Student: How does a binder grip a site where acidic loops lie beside a glycine-serine turn and a few aromatic rings? The carboxylates are already well served by water, and the turn offers little but backbone. The target is an SMI1/KNR4 family protein from Gammaproteobacteria, and the binder is a 68-residue minibinder.

Target: MRELAELGIYYQNCVIERPIPSLDEIAEFQARQGVTLPADYLQFLRTVNGGAPTLNFFENDEAAFAIEAFHYLALENDPDDSYSIAVASEWPCEELGRKVIAIAGDGSGDQLIIDPSLGPEVRLWRHDDGSEPEILAPSFEALLAGLKPDPEEDE

Starting binder: SYEYARRQIEEYARKYMSPENRRKLMKILDKNPEYFEIFKKYLRSKGNKEELKKIRKEKRKVYREIRR

In silico complex, binder last:
Amino acid sequence: MRELAELGIYYQNCVIERPIPSLDEIAEFQARQGVTLPADYLQFLRTVNGGAPTLNFFENDEAAFAIEAFHYLALENDPDDSYSIAVASEWPCEELGRKVIAIAGDGSGDQLIIDPSLGPEVRLWRHDDGSEPEILAPSFEALLAGLKPDPEEDE
Amino acid sequence: SYEYARRQIEEYARKYMSPENRRKLMKILDKNPEYFEIFKKYLRSKGNKEELKKIRKEKRKVYREIRR
């Protein structure tokens, strides 16, 4: 797995540093959601629970996504906190009619999801066009490995 | 009609923005008429994939300002 320090995770504004979940908390979260999440994503959560990556841009031949923040795992959630995995997942679950887990957002309503019923792929869910989520990366580890600076960021 | 469109944008943003970020969005739109027009155009374009593709890049600039 890519060195997480390379991602440059930071916390600013509404993106707040959250406690690293214990193994028991992860197991309880999965039980409450009725899912089993890929090991590479769970390993990430045990090292970085939420946060904004400086290397935030992923693209393939079909699509691109600029991550605003990775969502965080918690058992107790503020229902107004769109950075919570549990809260953020509600919308795509409703729209798709099945359990998916929203792992990151771009701030516009589009999200990266994992669909445990289909596999470990990271998929792009677009909130506004009725499309089925499309595979962006074959795994969470592959997503992290492909992250680069946003080419449209003027700094 | 300005207040109506503004309310529609704000209500839609409740689906994906925390209250603080939603307040920042509305302040940016109030100060920048060209951005407000982009978001109005966005609301009219839901369901039109080609038009949405054009608008997404423009909307992304606004969301980057919120992150600052």

Tutor: We can compare mutants, each built on the best design so far and judged against it. Every structure and effect here comes from computer prediction, with nothing measured in a lab.

Student: What does Tyr63Leu do, in the binder's fourth helix?

Tutor: It gives a large predicted gain in binding and is carried forward. Tyrosine lies against the target's Gly107 and Ser108, while leucine touches only Ser108. Among other shifts, binder Tyr12 gains a hydrogen bond to the Ser108 backbone, and binder Ser18 gains one to target Tyr83. The smaller side chain may let the binder settle better around this turn.

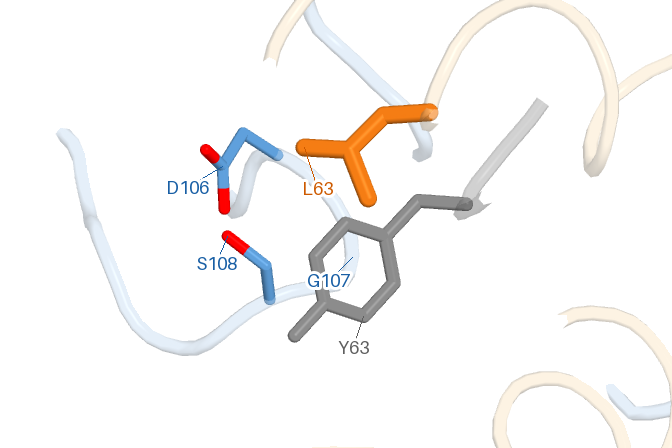
Tyr63Leu beside target Asp106, Gly107 and Ser108, with the old side chain gray, the new one orange and target residues blue. Only one of the repeated predictions is pictured each time, with dashes for its possible hydrogen bonds; the discussion ignores those that don't recur across predictions.

Student: And Arg60Gly, in the same helix?

Tutor: Predicted binding is much weaker. Arginine rests on the target's Phe57 and Ala66 and forms a salt bridge with Glu152. Glycine has no side chain to do either job, and it may also loosen the helix.

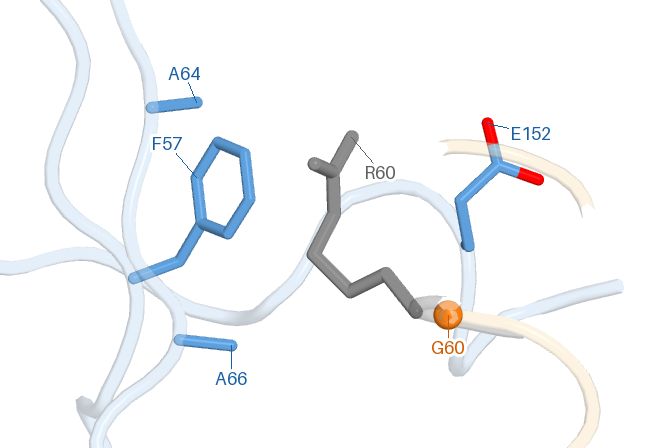
Arg60Gly with target Phe57, Ala64, Ala66 and Glu152.

Student: What about Leu63Phe?

Tutor: It is predicted to impair binding, so leucine stays. Like the original tyrosine, phenylalanine touches target Gly107 as well as Ser108. That suggests a ring fits this turn poorly even without a hydroxyl.

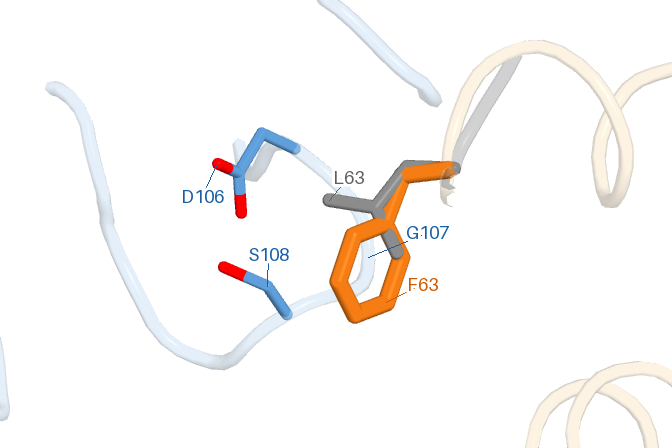
Leu63Phe beside target Asp106, Gly107 and Ser108.

Student: How does Arg22His fare, in the second helix?

Tutor: Predicted binding is unchanged, and the mutation is not kept. Neither side chain makes lasting contact with the target, which probably explains the tolerance.

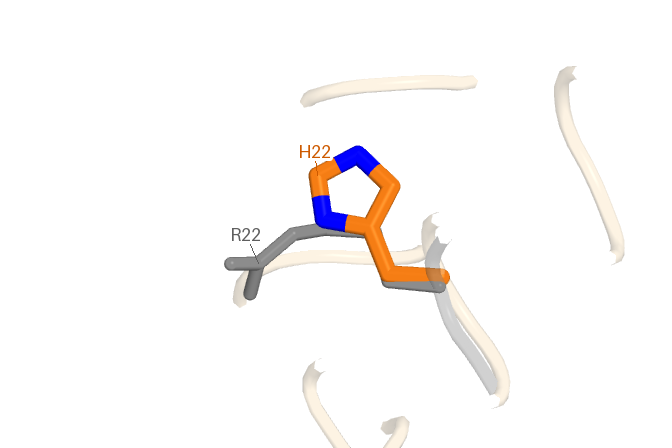
Arg22His, with no target residue near enough to draw.

Student: Back in the fourth helix, what does Arg56Lys do?

Tutor: It leaves predicted binding about the same, and arginine stays. Arginine pairs with target Asp129, whereas lysine pairs with Asp110 and Asp128. Both sit near the target's positive Arg126. With several carboxylates in reach, either long cation can apparently find a partner.

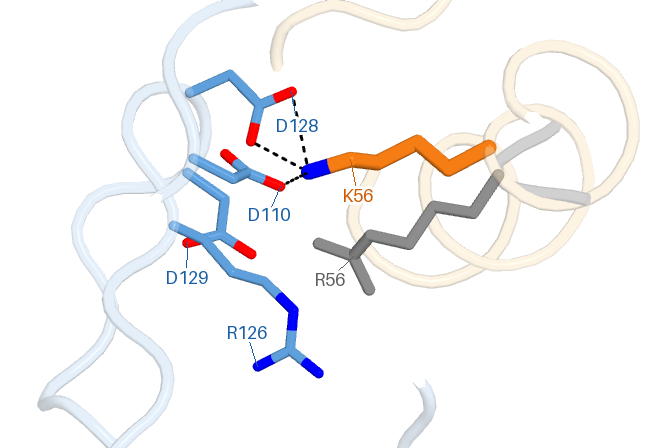
Arg56Lys among target Asp110, Arg126, Asp128 and Asp129.

Student: And Arg60Ile?

Tutor: That brings a large predicted loss. The salt bridge to target Glu152 disappears, and isoleucine only grazes Phe57, Ala64, Ala66 and Asp150. A short, branched hydrocarbon seems unable to replace arginine's reach and charge.

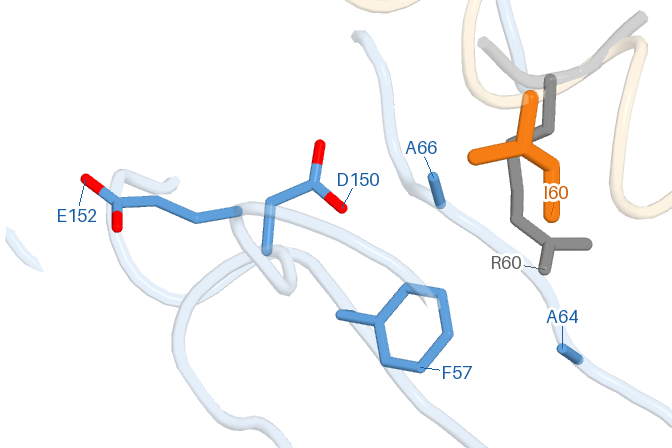
Arg60Ile with target Phe57, Ala64, Ala66, Asp150 and Glu152.

Student: What happens with Arg67Phe, near the end of that helix?

Tutor: The mutant is predicted to bind far more weakly. Arginine lies against target Glu68, hydrogen-bonds to the Gln12 backbone and pairs with Asp150. Phenylalanine still touches Glu68 and adds Asp106 and Gly107, but makes neither polar interaction. Covering acidic groups with a nonpolar ring is probably a poor trade.

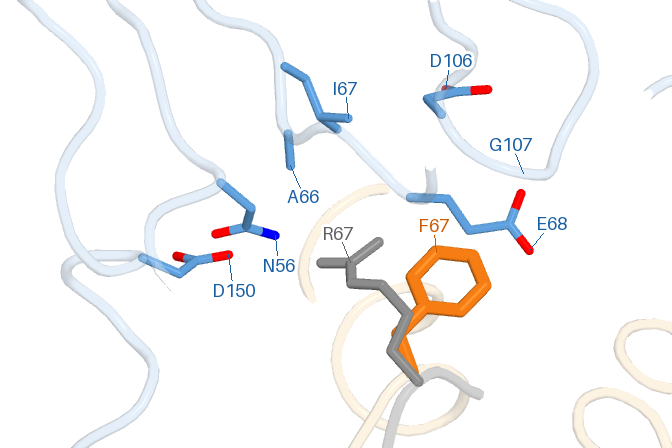
Arg67Phe with target residues including Glu68, Asp106, Gly107 and Asp150.

Student: What about Met17Leu, in the loop after the first helix?

Tutor: Predicted binding is greatly reduced. Methionine only brushes target Gly107 and Ser108. Leucine makes fuller contact with Ser108, but neighbouring binder Ser18 loses its hydrogen bond to target Tyr83. Perhaps the branched side chain nudges the loop out of place.

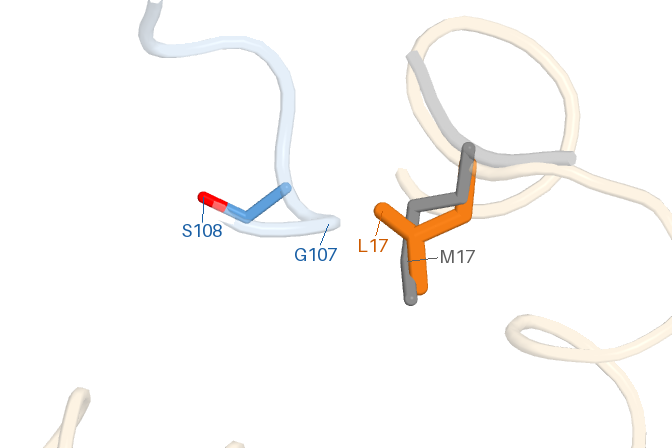
Met17Leu beside target Gly107 and Ser108.

Student: And Tyr42Phe, in the third helix?

Tutor: Predicted binding is weaker. Both rings rest against target Asp128, but only tyrosine can donate a hydrogen bond to it. Since the hydroxyl is the sole chemical difference, that bond is the likely reason.

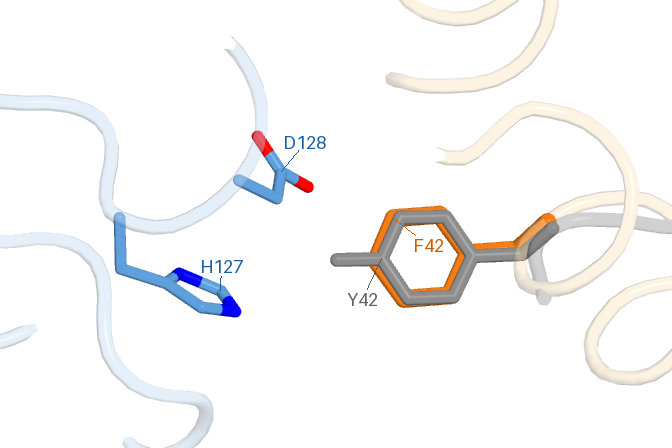
Tyr42Phe with target His127 and Asp128.

Student: What does Ser18Pro do, just before the second helix?

Tutor: It is predicted to improve binding, and it joins Leu63 in the best design so far. Proline gives up serine's hydrogen bond to target Tyr83 but still lies against that residue. Elsewhere, binder Asn21 gains a hydrogen bond to the target's Gly107 backbone and binder Lys57 pairs with target Glu155, while binder Arg60 leaves target Phe57 and Ala66. Proline restricts the backbone, so it may hold the loop in a useful shape.

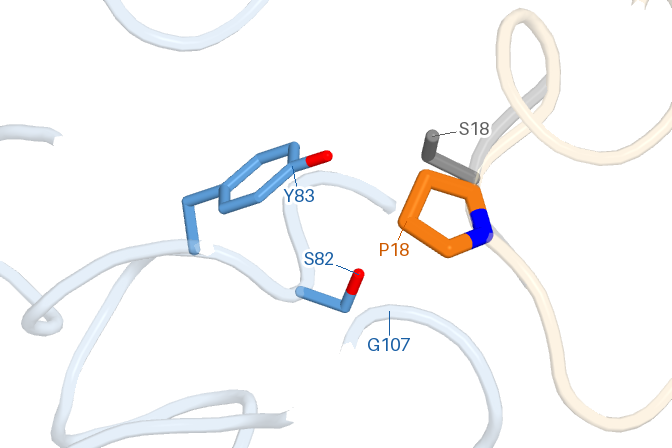
Ser18Pro with target Ser82, Tyr83 and Gly107.

Student: How about Lys46Leu, in the loop before the fourth helix?

Tutor: Predicted binding holds level, and lysine stays. Either residue only skims target Asp128. Binder Arg60 and Arg64 lose their salt bridges to target Glu152 in this model at no evident cost, a caution against resting an explanation on any one bridge.

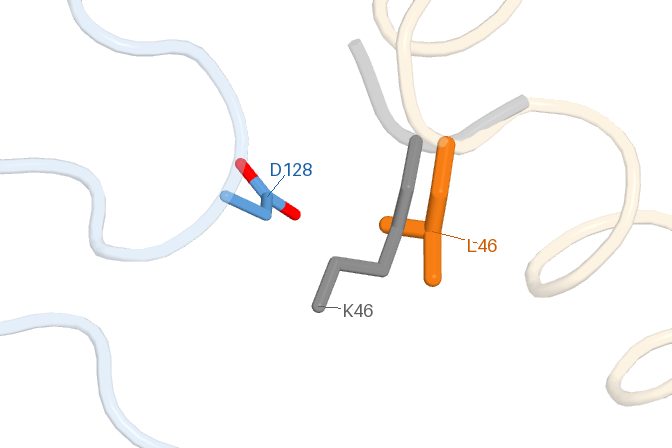
Lys46Leu near target Asp128.

Student: And Phe39Trp, in the third helix?

Tutor: The predicted loss is large. Phenylalanine has no steady contact with the target, and the mutant cannot be placed on the target reliably, so contacts do not explain the result. The larger ring might disturb the binder's own packing.

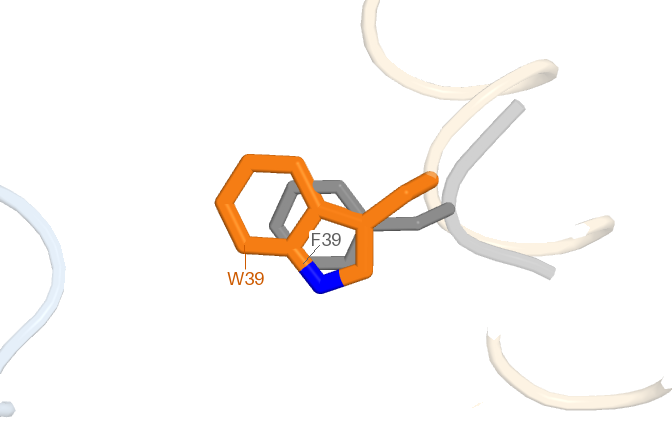
Phe39Trp laid onto the earlier design's pose, with no target residue near enough to draw.

Student: What does Arg56Thr do?

Tutor: It sharply reduces predicted binding. In the best design so far, arginine forms salt bridges with target Asp128 and Asp129, whereas threonine scarcely reaches Arg126 and pairs with neither. Because lysine is tolerated, a long, positive side chain seems to be what matters, outweighing any repulsion from Arg126.

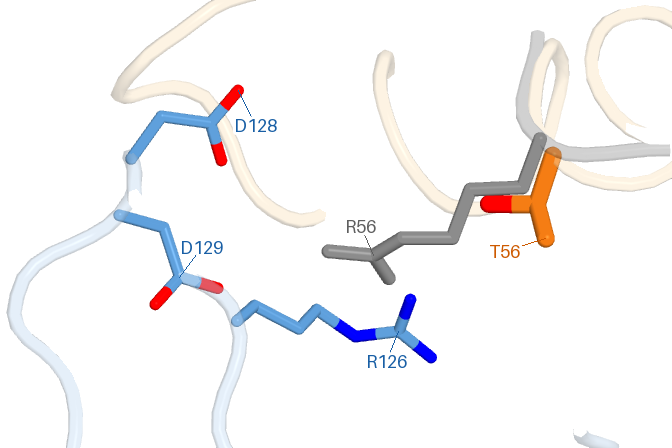
Arg56Thr with target Arg126, Asp128 and Asp129.

Student: What about Leu63Tyr, now that the binder has Pro18?

Tutor: Predicted binding is much weaker. The ring again extends from target Ser108 onto Gly107. Binder Asn21 loses its bond to the Gly107 backbone, and binder Met17 comes away from Ser108. This supports the idea that a ring here hinders other residues from seating on the turn.

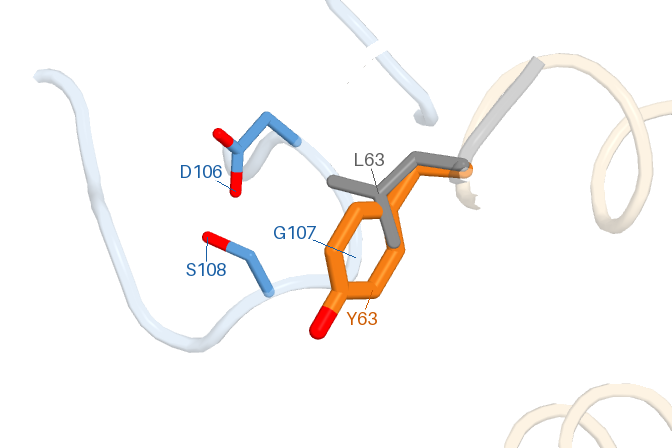
Leu63Tyr beside target Asp106, Gly107 and Ser108.

Student: And Leu63Ile?

Tutor: Predicted binding is essentially unchanged, so leucine remains. Isoleucine touches target Ser108 just as leucine does. The position appears to accept a medium aliphatic side chain with either branching pattern.

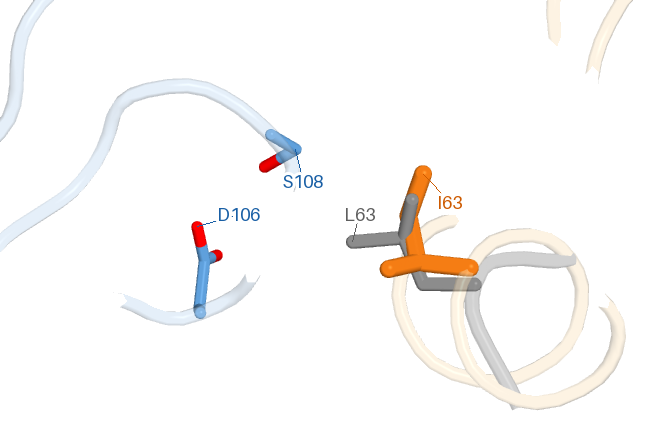
Leu63Ile beside target Asp106 and Ser108.

Student: How does Lys61Met fare, in the same helix?

Tutor: This mutant is predicted to bind more weakly. Lysine is only just in touch with target Glu155, and methionine makes no lasting contact. Binder Lys57 and Arg60 also lose their salt bridges to target Glu155 and Glu152. Lys61 may help attract the acidic tail without forming a close pair itself.

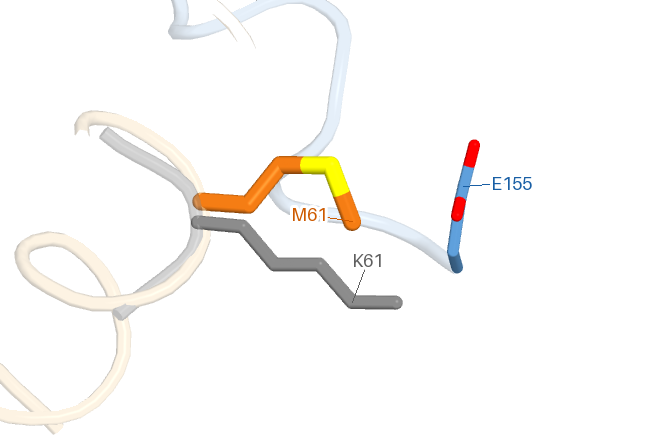
Lys61Met near target Glu155.

Student: What about Met17Phe?

Tutor: Predicted binding is reduced. Methionine now rests on target Ser108, as does phenylalanine, but in the mutant binder Tyr12 loses its hydrogen bond to the Ser108 backbone and binder Lys57 loses its hold on the tail. Taken with the leucine result, this suggests that a flexible, unbranched chain fits more easily here.

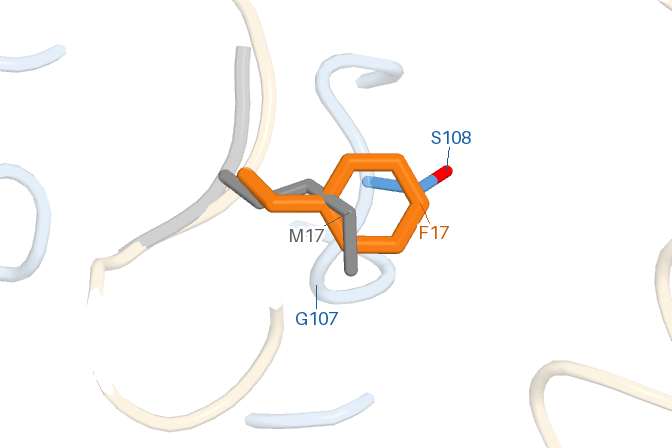
Met17Phe beside target Gly107 and Ser108.

Student: And Arg60Val?

Tutor: It is predicted to impair binding severely. Arginine's salt bridge to target Glu152 is lost, and valine finds no steady partner. Glycine, isoleucine and valine all lack arginine's length and charge, and all favor a helix less, so these mutants cannot separate the possible causes.

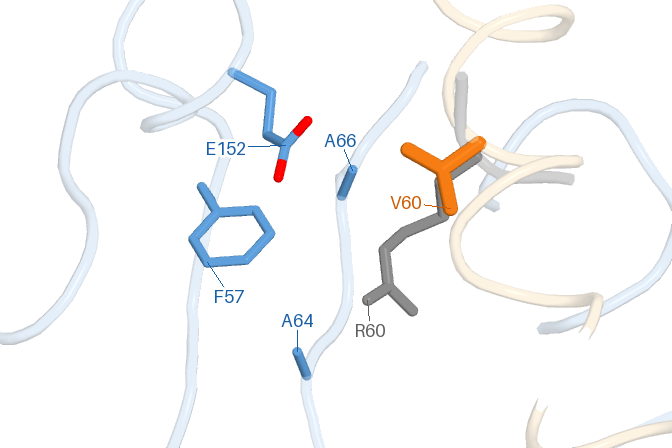
Arg60Val with target Phe57, Ala64, Ala66 and Glu152.

Student: What does Arg64Glu do, one helical turn further along?

Tutor: Predicted binding is far weaker. Arginine pairs with target Asp150 and Glu152, hydrogen-bonds to the Glu152 backbone and lies against Glu153. Glutamate still touches Glu153 but loses those bonds and puts a negative charge near Asp150 and Glu153. Attraction probably turns into repulsion.

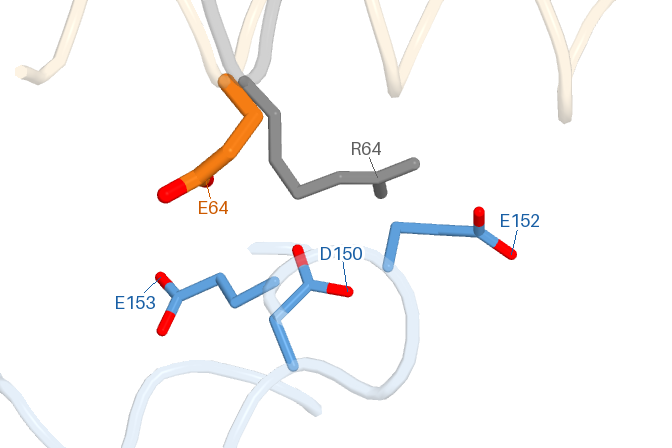
Arg64Glu with target Asp150, Glu152 and Glu153.

Student: Which design comes out best overall?

Tutor: The one with Tyr63Leu + Ser18Pro. It is predicted to bind much more tightly than the starting design, and its interface is modelled with confidence.

Final binder: SYEYARRQIEEYARKYMPPENRRKLMKILDKNPEYFEIFKKYLRSKGNKEELKKIRKEKRKVLREIRR

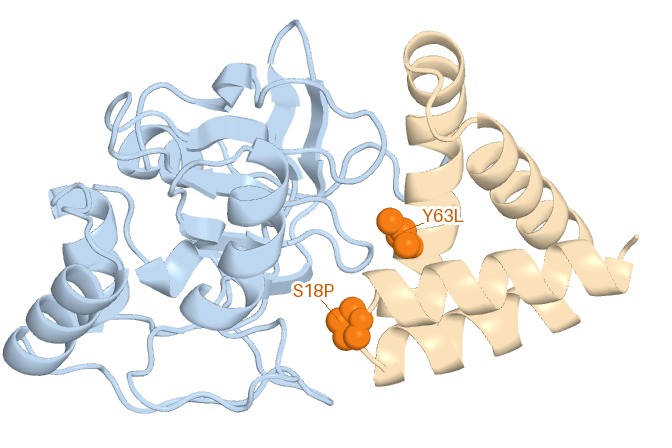
The final complex, with the target pale blue, the binder pale orange and the side chains from Tyr63Leu + Ser18Pro as orange spheres.

Student: So what does this target want from a binder?

Tutor: The predictions favor long, positive side chains along the fourth helix. Binder position 56 takes arginine or lysine beside target Asp128 and Asp129. Binder Arg60, Lys61 and Arg64 face the target's acidic tail, and binder Arg67 lies against target Glu68. In the third helix, tyrosine is favored at 42, where its hydroxyl bonds to target Asp128.

Around the target's Gly107 and Ser108, shape seems to matter most. The predictions favor leucine or isoleucine at binder position 63 and methionine at 17, with proline at 18 against target Tyr83. Binder Tyr12, Tyr16 and Asn21 also form part of the modelled interface, though no mutant tests them.

The predictions argue against aromatic rings at 63 or 67, leucine or phenylalanine at 17, tryptophan at 39 and removing the hydroxyl at 42. They also disfavor neutralizing or reversing the positive charges that face the target's acidic loops.